# Minibinder designs against a glyoxalase-like domain-containing protein

The binder covered an exposed strand edge and neighbouring charged loops on a glyoxalase-like domain-containing protein from Actinomycetes. All structures and changes in binding described here were computed, not measured.

Target sequence: MAEREKGPAFRQVVLDCVDVRALAEFYRRLLVWNYRPGDELPRSGADDKDWLVLRNPDGGAQLAFQQVDRLEEASWPDAEPVPQQLHLDLTVDSVEELDVQHARVLELGGRLRLDRSEDPEEPLRVYVDPAGHPFCVFVV

Starting binder, 68 residues: GRYGFTPAQEADAEEFLRRAAAARSPEELRALQREYAEAMRQQGVTVYFVYDRDQNVAEVRPSSHFRR

This is the structural model for those sequences.
Amino acid sequence: MAEREKGPAFRQVVLDCVDVRALAEFYRRLLVWNYRPGDELPRSGADDKDWLVLRNPDGGAQLAFQQVDRLEEASWPDAEPVPQQLHLDLTVDSVEELDVQHARVLELGGRLRLDRSEDPEEPLRVYVDPAGHPFCVFVV
Amino acid sequence: GRYGFTPAQEADAEEFLRRAAAARSPEELRALQREYAEAMRQQGVTVYFVYDRDQNVAEVRPSSHFRR
């Protein structure tokens, strides 16, 4: 067998945000992931982190959050004024779970951007997270 | 027509958007969306709804396959 060419390991996607703790908490609760050791919510005192990492308890790629001074929300599906460059894709196993997760996204502070849940071929919804990044939840 | 709707379908979309803007509750809005989507499906068209930054339904569009 020919030896496969080696590339760098994929570690994580990094999301810019003004409030790293708020955005990390959104995804921690939504994905049911864990902070890497040392990044947990402080028990008391100031929370001055400008970089946080969430880990999937089942392993694999991570999600990280990088503080920036200013960030504009993507205008997707409109290209102007702030065209989308990237978005996250999240999956569920059924339309029933798609609706369960819809309620959770709204409760956690996400906002609905596009609702295609009535399409039997590609049921999905697109949201923006609290920092204005688009993400999709769809059925596989 | 815009996005490929027929003129009659465009008129239906405009009426739906007026009714959606007048909805008094999230439950009323979802009922309107379901009714409209079913009526369009009977014409062979699957639709989806685009929301604006104020969380109002801003547009309705015929389905596209952007996740395949």

The binder's first strand paired with that edge, Phe49 and Tyr51 making backbone hydrogen bonds to target Asp115 and Arg113. Binder Tyr48 and Phe66 lay against target Leu114 and Arg116. All edits were to the binder, each made on the working design, meaning the best one so far.

## Design 1

Predicted affinity after Ala58 to Ile and Ser64 to Arg was reduced. Ala58, in the second strand, had no lasting target contact, while Ser64, in the C-terminal loop, had hydrogen-bonded to target Arg116 through its backbone. The variant could not be placed reliably, leaving the cause open.

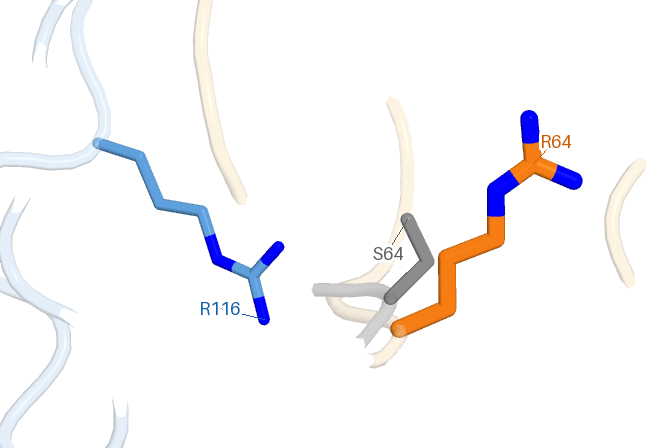
Ser64 to Arg near target Arg116, with the old side chain gray, the new one orange and the target blue. In every panel, a dashed line is a polar contact in that particular model; the text follows the consensus of the predictions, so the two can differ.

## Design 2

With Tyr51 to Trp and Glu59 to His, modelled binding was weaker than the working design's. Tyr51 had rested on target Leu112 and Arg113, and second-strand Glu59 had sat near the like-charged target Asp78. No dependable pose emerged, but the larger indole may have fitted the strand edge poorly.

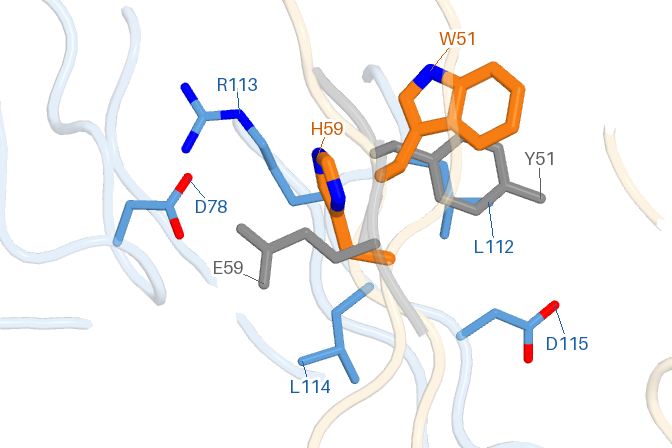
Tyr51 to Trp and Glu59 to His, with target Asp78 and Leu112 through Asp115.

## Design 3

Where Arg53 to Asn and Arg67 to Val were made, predicted affinity slipped. Of these loop residues, Arg53 had formed a salt bridge with target Glu73, while Arg67 only grazed target Glu122. Neutral asparagine cannot keep that bridge, a plausible cost, although the new pose was uncertain.

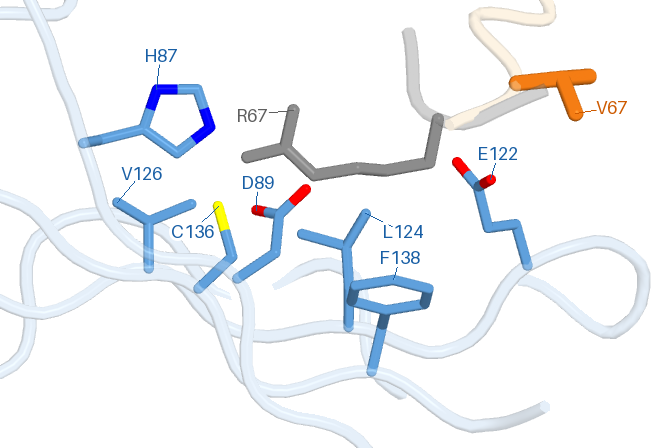
Arg67 to Val, with target residues including Asp89, Glu122 and Leu124.

## Design 4

Computed affinity after Tyr51 to Gln and Glu59 to Gln was lower, with no trustworthy pose. Glutamine removed the ring that had covered target Leu112 and Arg113. As in design 2, removing the acid near target Asp78 brought no net benefit when Tyr51 went with it.

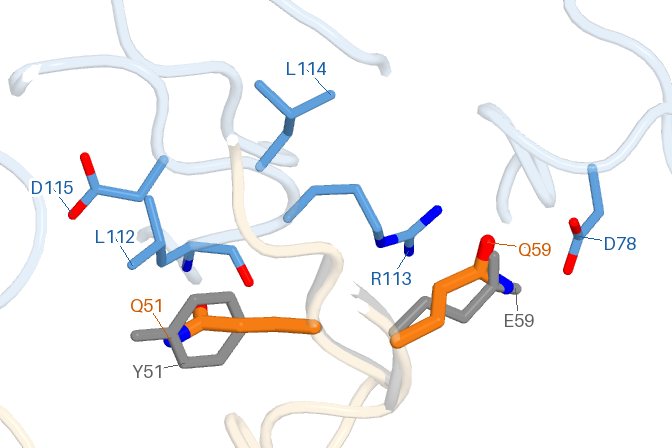
Tyr51 to Gln and Glu59 to Gln, overlaid on the earlier pose beside target Asp78, Leu112 and Arg113.

## Design 5

Gln55 to Trp with His65 to Arg gave weaker predicted binding than the working design. Gln55, in the loop between the strands, had leaned on target Arg111 and hydrogen-bonded to the backbone of Leu112. Binder His65 had touched target Glu121. Without a reliable pose, neither edit could be singled out.

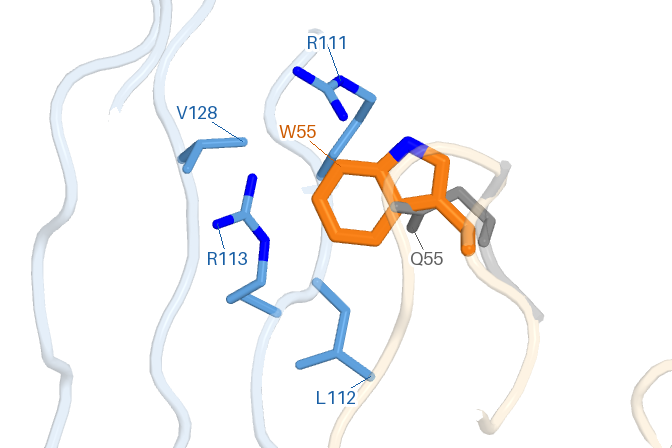
Gln55 to Trp, overlaid on the earlier pose near target Arg111, Leu112, Arg113 and Val128.

## Design 6

With Gln55 to Gly and His65 to Tyr, expected affinity fell. The binder's placement was unresolved, but glycine has no side chain to reach target Leu112 and may have loosened the loop. Tyrosine near target Glu121 could also have contributed.

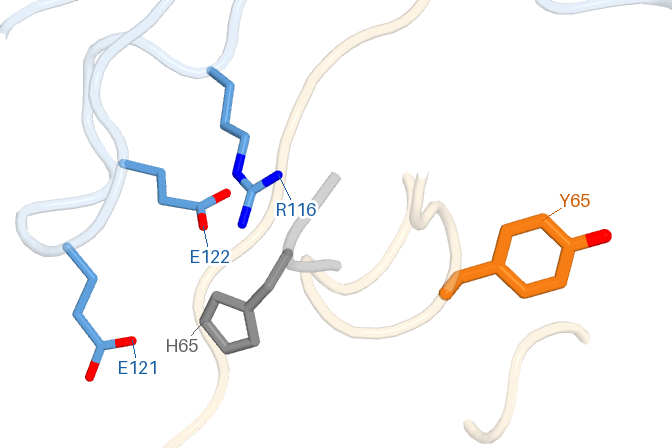
His65 to Tyr, overlaid on the earlier pose near target Arg116, Glu121 and Glu122.

## Design 7

Predicted affinity after Phe49 to Arg and Gln55 to Trp was essentially unchanged, and neither edit was kept. Arg49 retained the backbone pairing and added salt bridges to target Asp115 and Glu118. Trp55 lay against target Leu106, Arg111 and Leu112 but lost glutamine's hydrogen bond, so gains and losses may have cancelled.

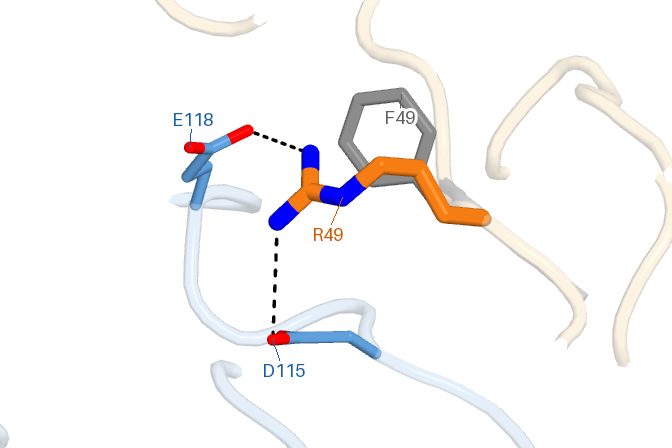
Phe49 to Arg beside target Asp115 and Glu118.

## Design 8

Ser63 to Asn with Phe66 to Glu was modelled as roughly equivalent to the working design, which stayed. Asn63 preserved serine's hydrogen bonds to target Arg116 and Asp119, while Glu66 gave up the ring's contact with target Leu114 and Leu124. A new hydrogen bond from binder Arg41 to the target's Glu118 backbone may have helped compensate.

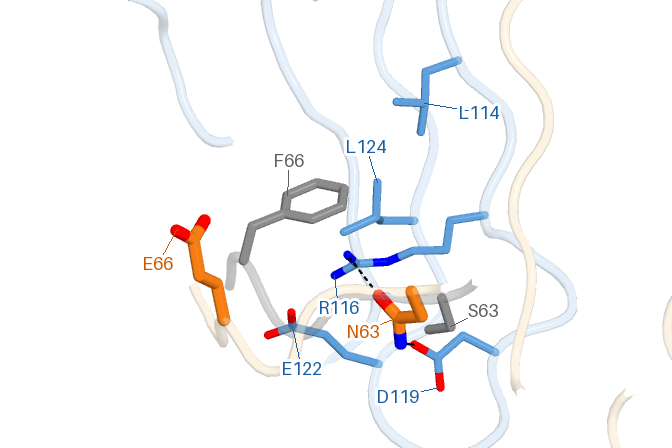
Ser63 to Asn and Phe66 to Glu, with target Leu114, Arg116, Asp119, Glu122 and Leu124.

## Design 9

Where Ala37 to Lys and Tyr48 to Phe were made, computed affinity declined. Ala37, on the second helix, had sat against target Glu118, where lysine might be too long despite its complementary charge. Phe48 lacked the hydroxyl of the tyrosine that had covered target Leu114 and Arg116. An uncertain pose left both explanations open.

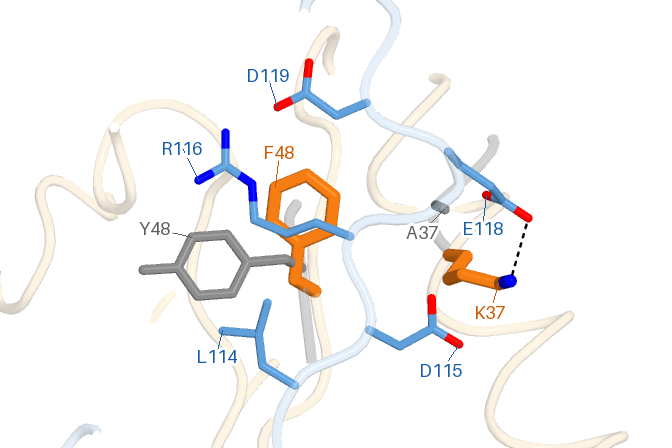
Tyr48 to Phe and Ala37 to Lys, with target residues including Leu114, Arg116 and Glu118.

## Design 10

Predicted affinity after Val50 to Glu and Arg67 to Lys improved, and both edits were carried forward. The contacts did not explain the gain. On the first strand, Glu50 traded valine's contact with target Pro77 for a like charge near target Asp78, although binder Glu59 no longer sat close to that acid. Lys67 only brushed target Trp76.

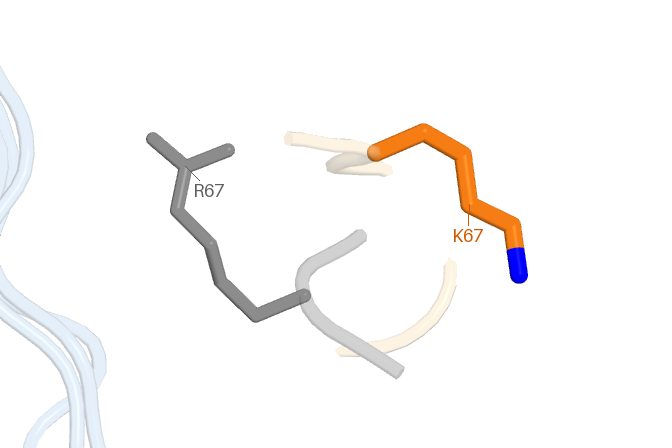
Arg67 to Lys, with the old binder overlaid on the new pose and no target residue near enough to draw.

## Design 11

Glu50 to Trp with Gln55 to Tyr was predicted to bind far more weakly than the new working design. Bulky rings replaced the acid near target Asp78 and the amide bonded to target Leu112. Crowding or the loss of that bond might have been responsible, but no pose was secure.

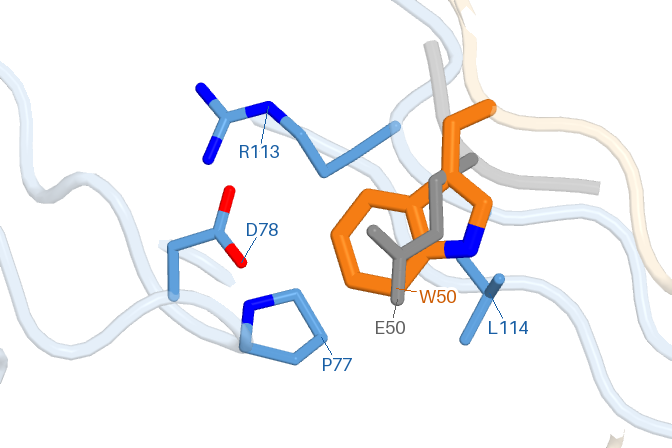
Glu50 to Trp, with target Pro77, Asp78, Arg113 and Leu114.

## Design 12

With Glu50 to Val and Gln55 to Gly, modelled affinity dropped sharply, and the pose became unreliable. Valine had been accommodated against target Pro77 at the start, so suspicion fell on glycine, as in design 6. Undoing part of design 10 could also have cost something.

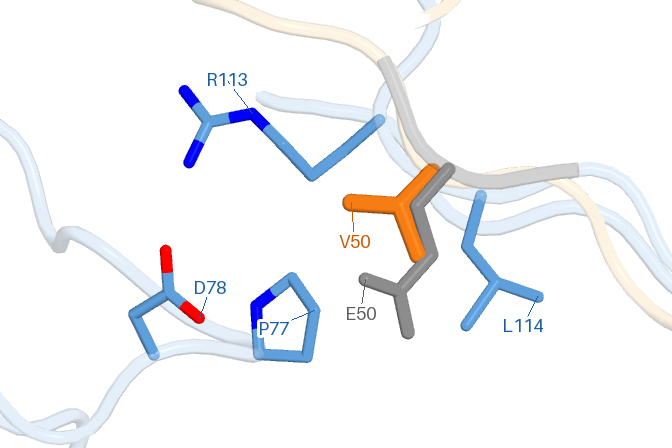
Glu50 to Val, with target Pro77, Asp78, Arg113 and Leu114.

## Design 13

Expected affinity after Thr46 to Tyr and Ser63 to Tyr was greatly reduced. Both small loop residues had met target Asp119, Thr46 by packing and Ser63 by a hydrogen bond. There may have been no room for the rings, though no firm placement confirmed this.

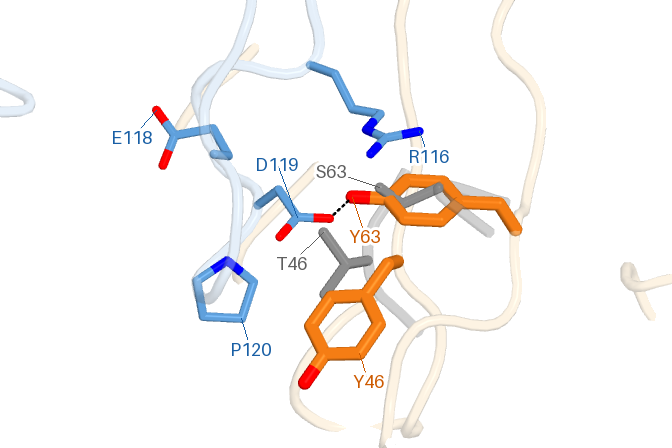
Ser63 to Tyr and Thr46 to Tyr, with target Arg116, Glu118, Asp119 and Pro120.

## Design 14

Ser63 to Arg with Lys67 to Arg gave much weaker computed binding than the working design, and no settled pose. Arg67 had been tolerated at the start, making Arg63 the likelier cause. It put a long cation where serine had bonded to target Asp119 and the positively charged Arg116.

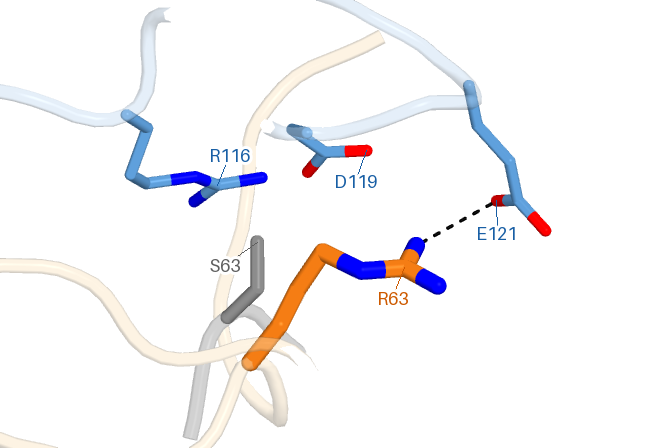
Ser63 to Arg, with target Arg116, Asp119 and Glu121.

## Design 15

Where Phe49 to Leu and His65 to Asp were made, predicted affinity climbed steeply, and both edits were kept. Leu49 held the same backbone bond to target Asp115, and position 65, by then without a persistent contact, gained none. Elsewhere, binder Arg30 gained a hydrogen bond to target Ser117 and a salt bridge to Glu118. The smaller leucine may have let the second helix settle against that loop.

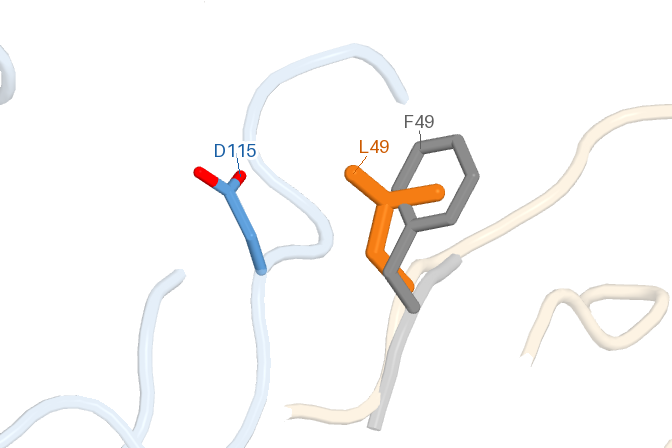
Phe49 to Leu beside target Asp115.

## Design 16

Modelled affinity after Met40 to Ala and Glu59 to Asp improved, and both edits joined the working design. Neither position, on the second helix and second strand respectively, held a stable target contact before or after. Binder Ser63 gained a backbone hydrogen bond to target Arg116, while binder Arg41 lost its salt bridge to target Glu118. The benefit was presumably indirect.

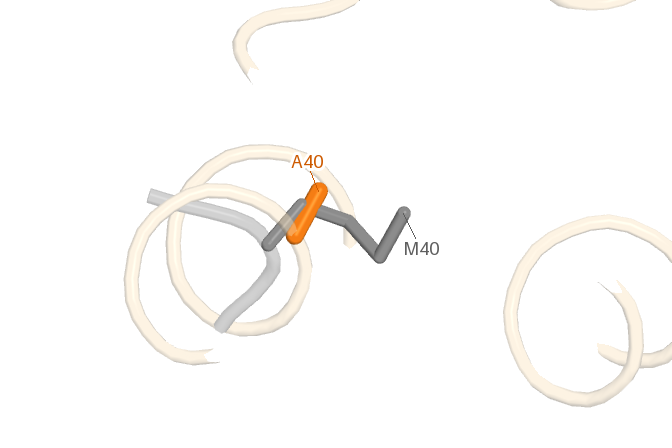
Met40 to Ala, with no target residue near enough to draw.

## Design 17

Ala37 to Val with Leu49 to Phe was far weaker in predicted binding than the working design. Both positions kept their contacts, but binder Gln33, Arg34 and Arg68 lost theirs with target Asp115, Asp99 and Leu124, respectively. Extra bulk may have displaced the helix, consistent with design 15, although neither edit was isolated.

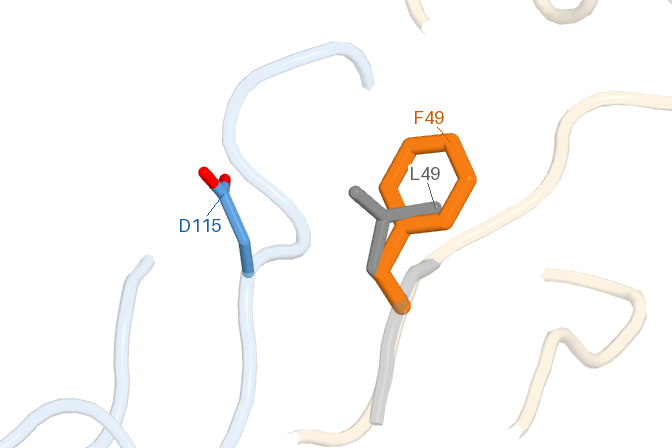
Leu49 to Phe beside target Asp115.

## Design 18

With Gln33 to Asn and Ser63 to Trp, computed affinity fell steeply, and the binder could not be positioned with confidence. The shorter amide may have missed target Asp115, which Gln33 had reached from the second helix. Tryptophan probably disrupted serine's bonds to target Arg116 and Asp119.

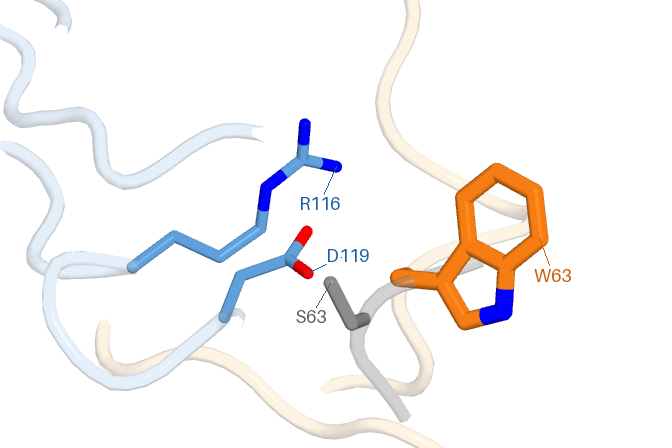
Ser63 to Trp beside target Arg116 and Asp119.

## The final design and what the target wants

Design 16 was the best overall, with a confidently modelled interface and far better predicted binding than the start. It carried Met40 to Ala, Phe49 to Leu, Val50 to Glu, Glu59 to Asp, His65 to Asp and Arg67 to Lys.

Final sequence: GRYGFTPAQEADAEEFLRRAAAARSPEELRALQREYAEAARQQGVTVYLEYDRDQNVADVRPSSDFKR

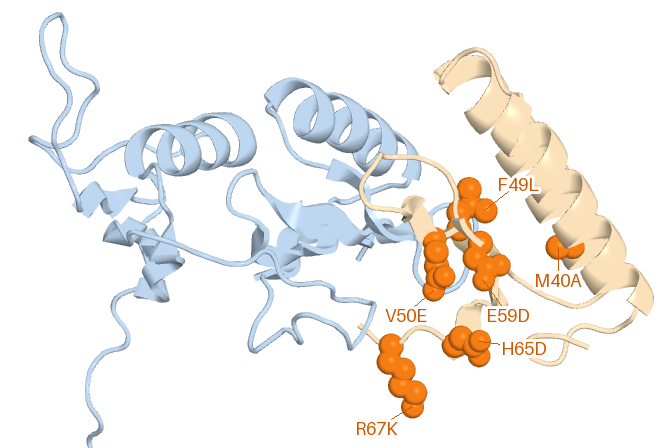
The final complex, with the target pale blue, the binder pale orange and side chains changed from the start as orange spheres.

The predictions favored a binder strand paired with target Arg113 and Asp115, carrying tyrosines at 48 and 51 and leucine at 49. In the following loop, they favored Arg53 facing target Glu73 and Gln55 bonding to the target's Leu112 backbone. On the helix, they favored Gln33 reaching target Asp115, a small residue at 37, and Arg30 and Arg34 meeting target Asp99 and Glu118.

Binder position 63 suited a small polar side chain, serine or asparagine, beside target Arg116 and Asp119. Binder Arg68 bridged target Asp89 and Glu122, and binder Phe66 covered the hydrophobic patch around target Leu114 and Leu124, though one design lost that ring without net cost.

Because edits came in pairs, these preferences remained inferences. The predictions argued against large residues at 63, added bulk at 37, glycine at 55 and replacing Tyr51 or Arg53. They favored keeping those side chains and varying their less engaged neighbours.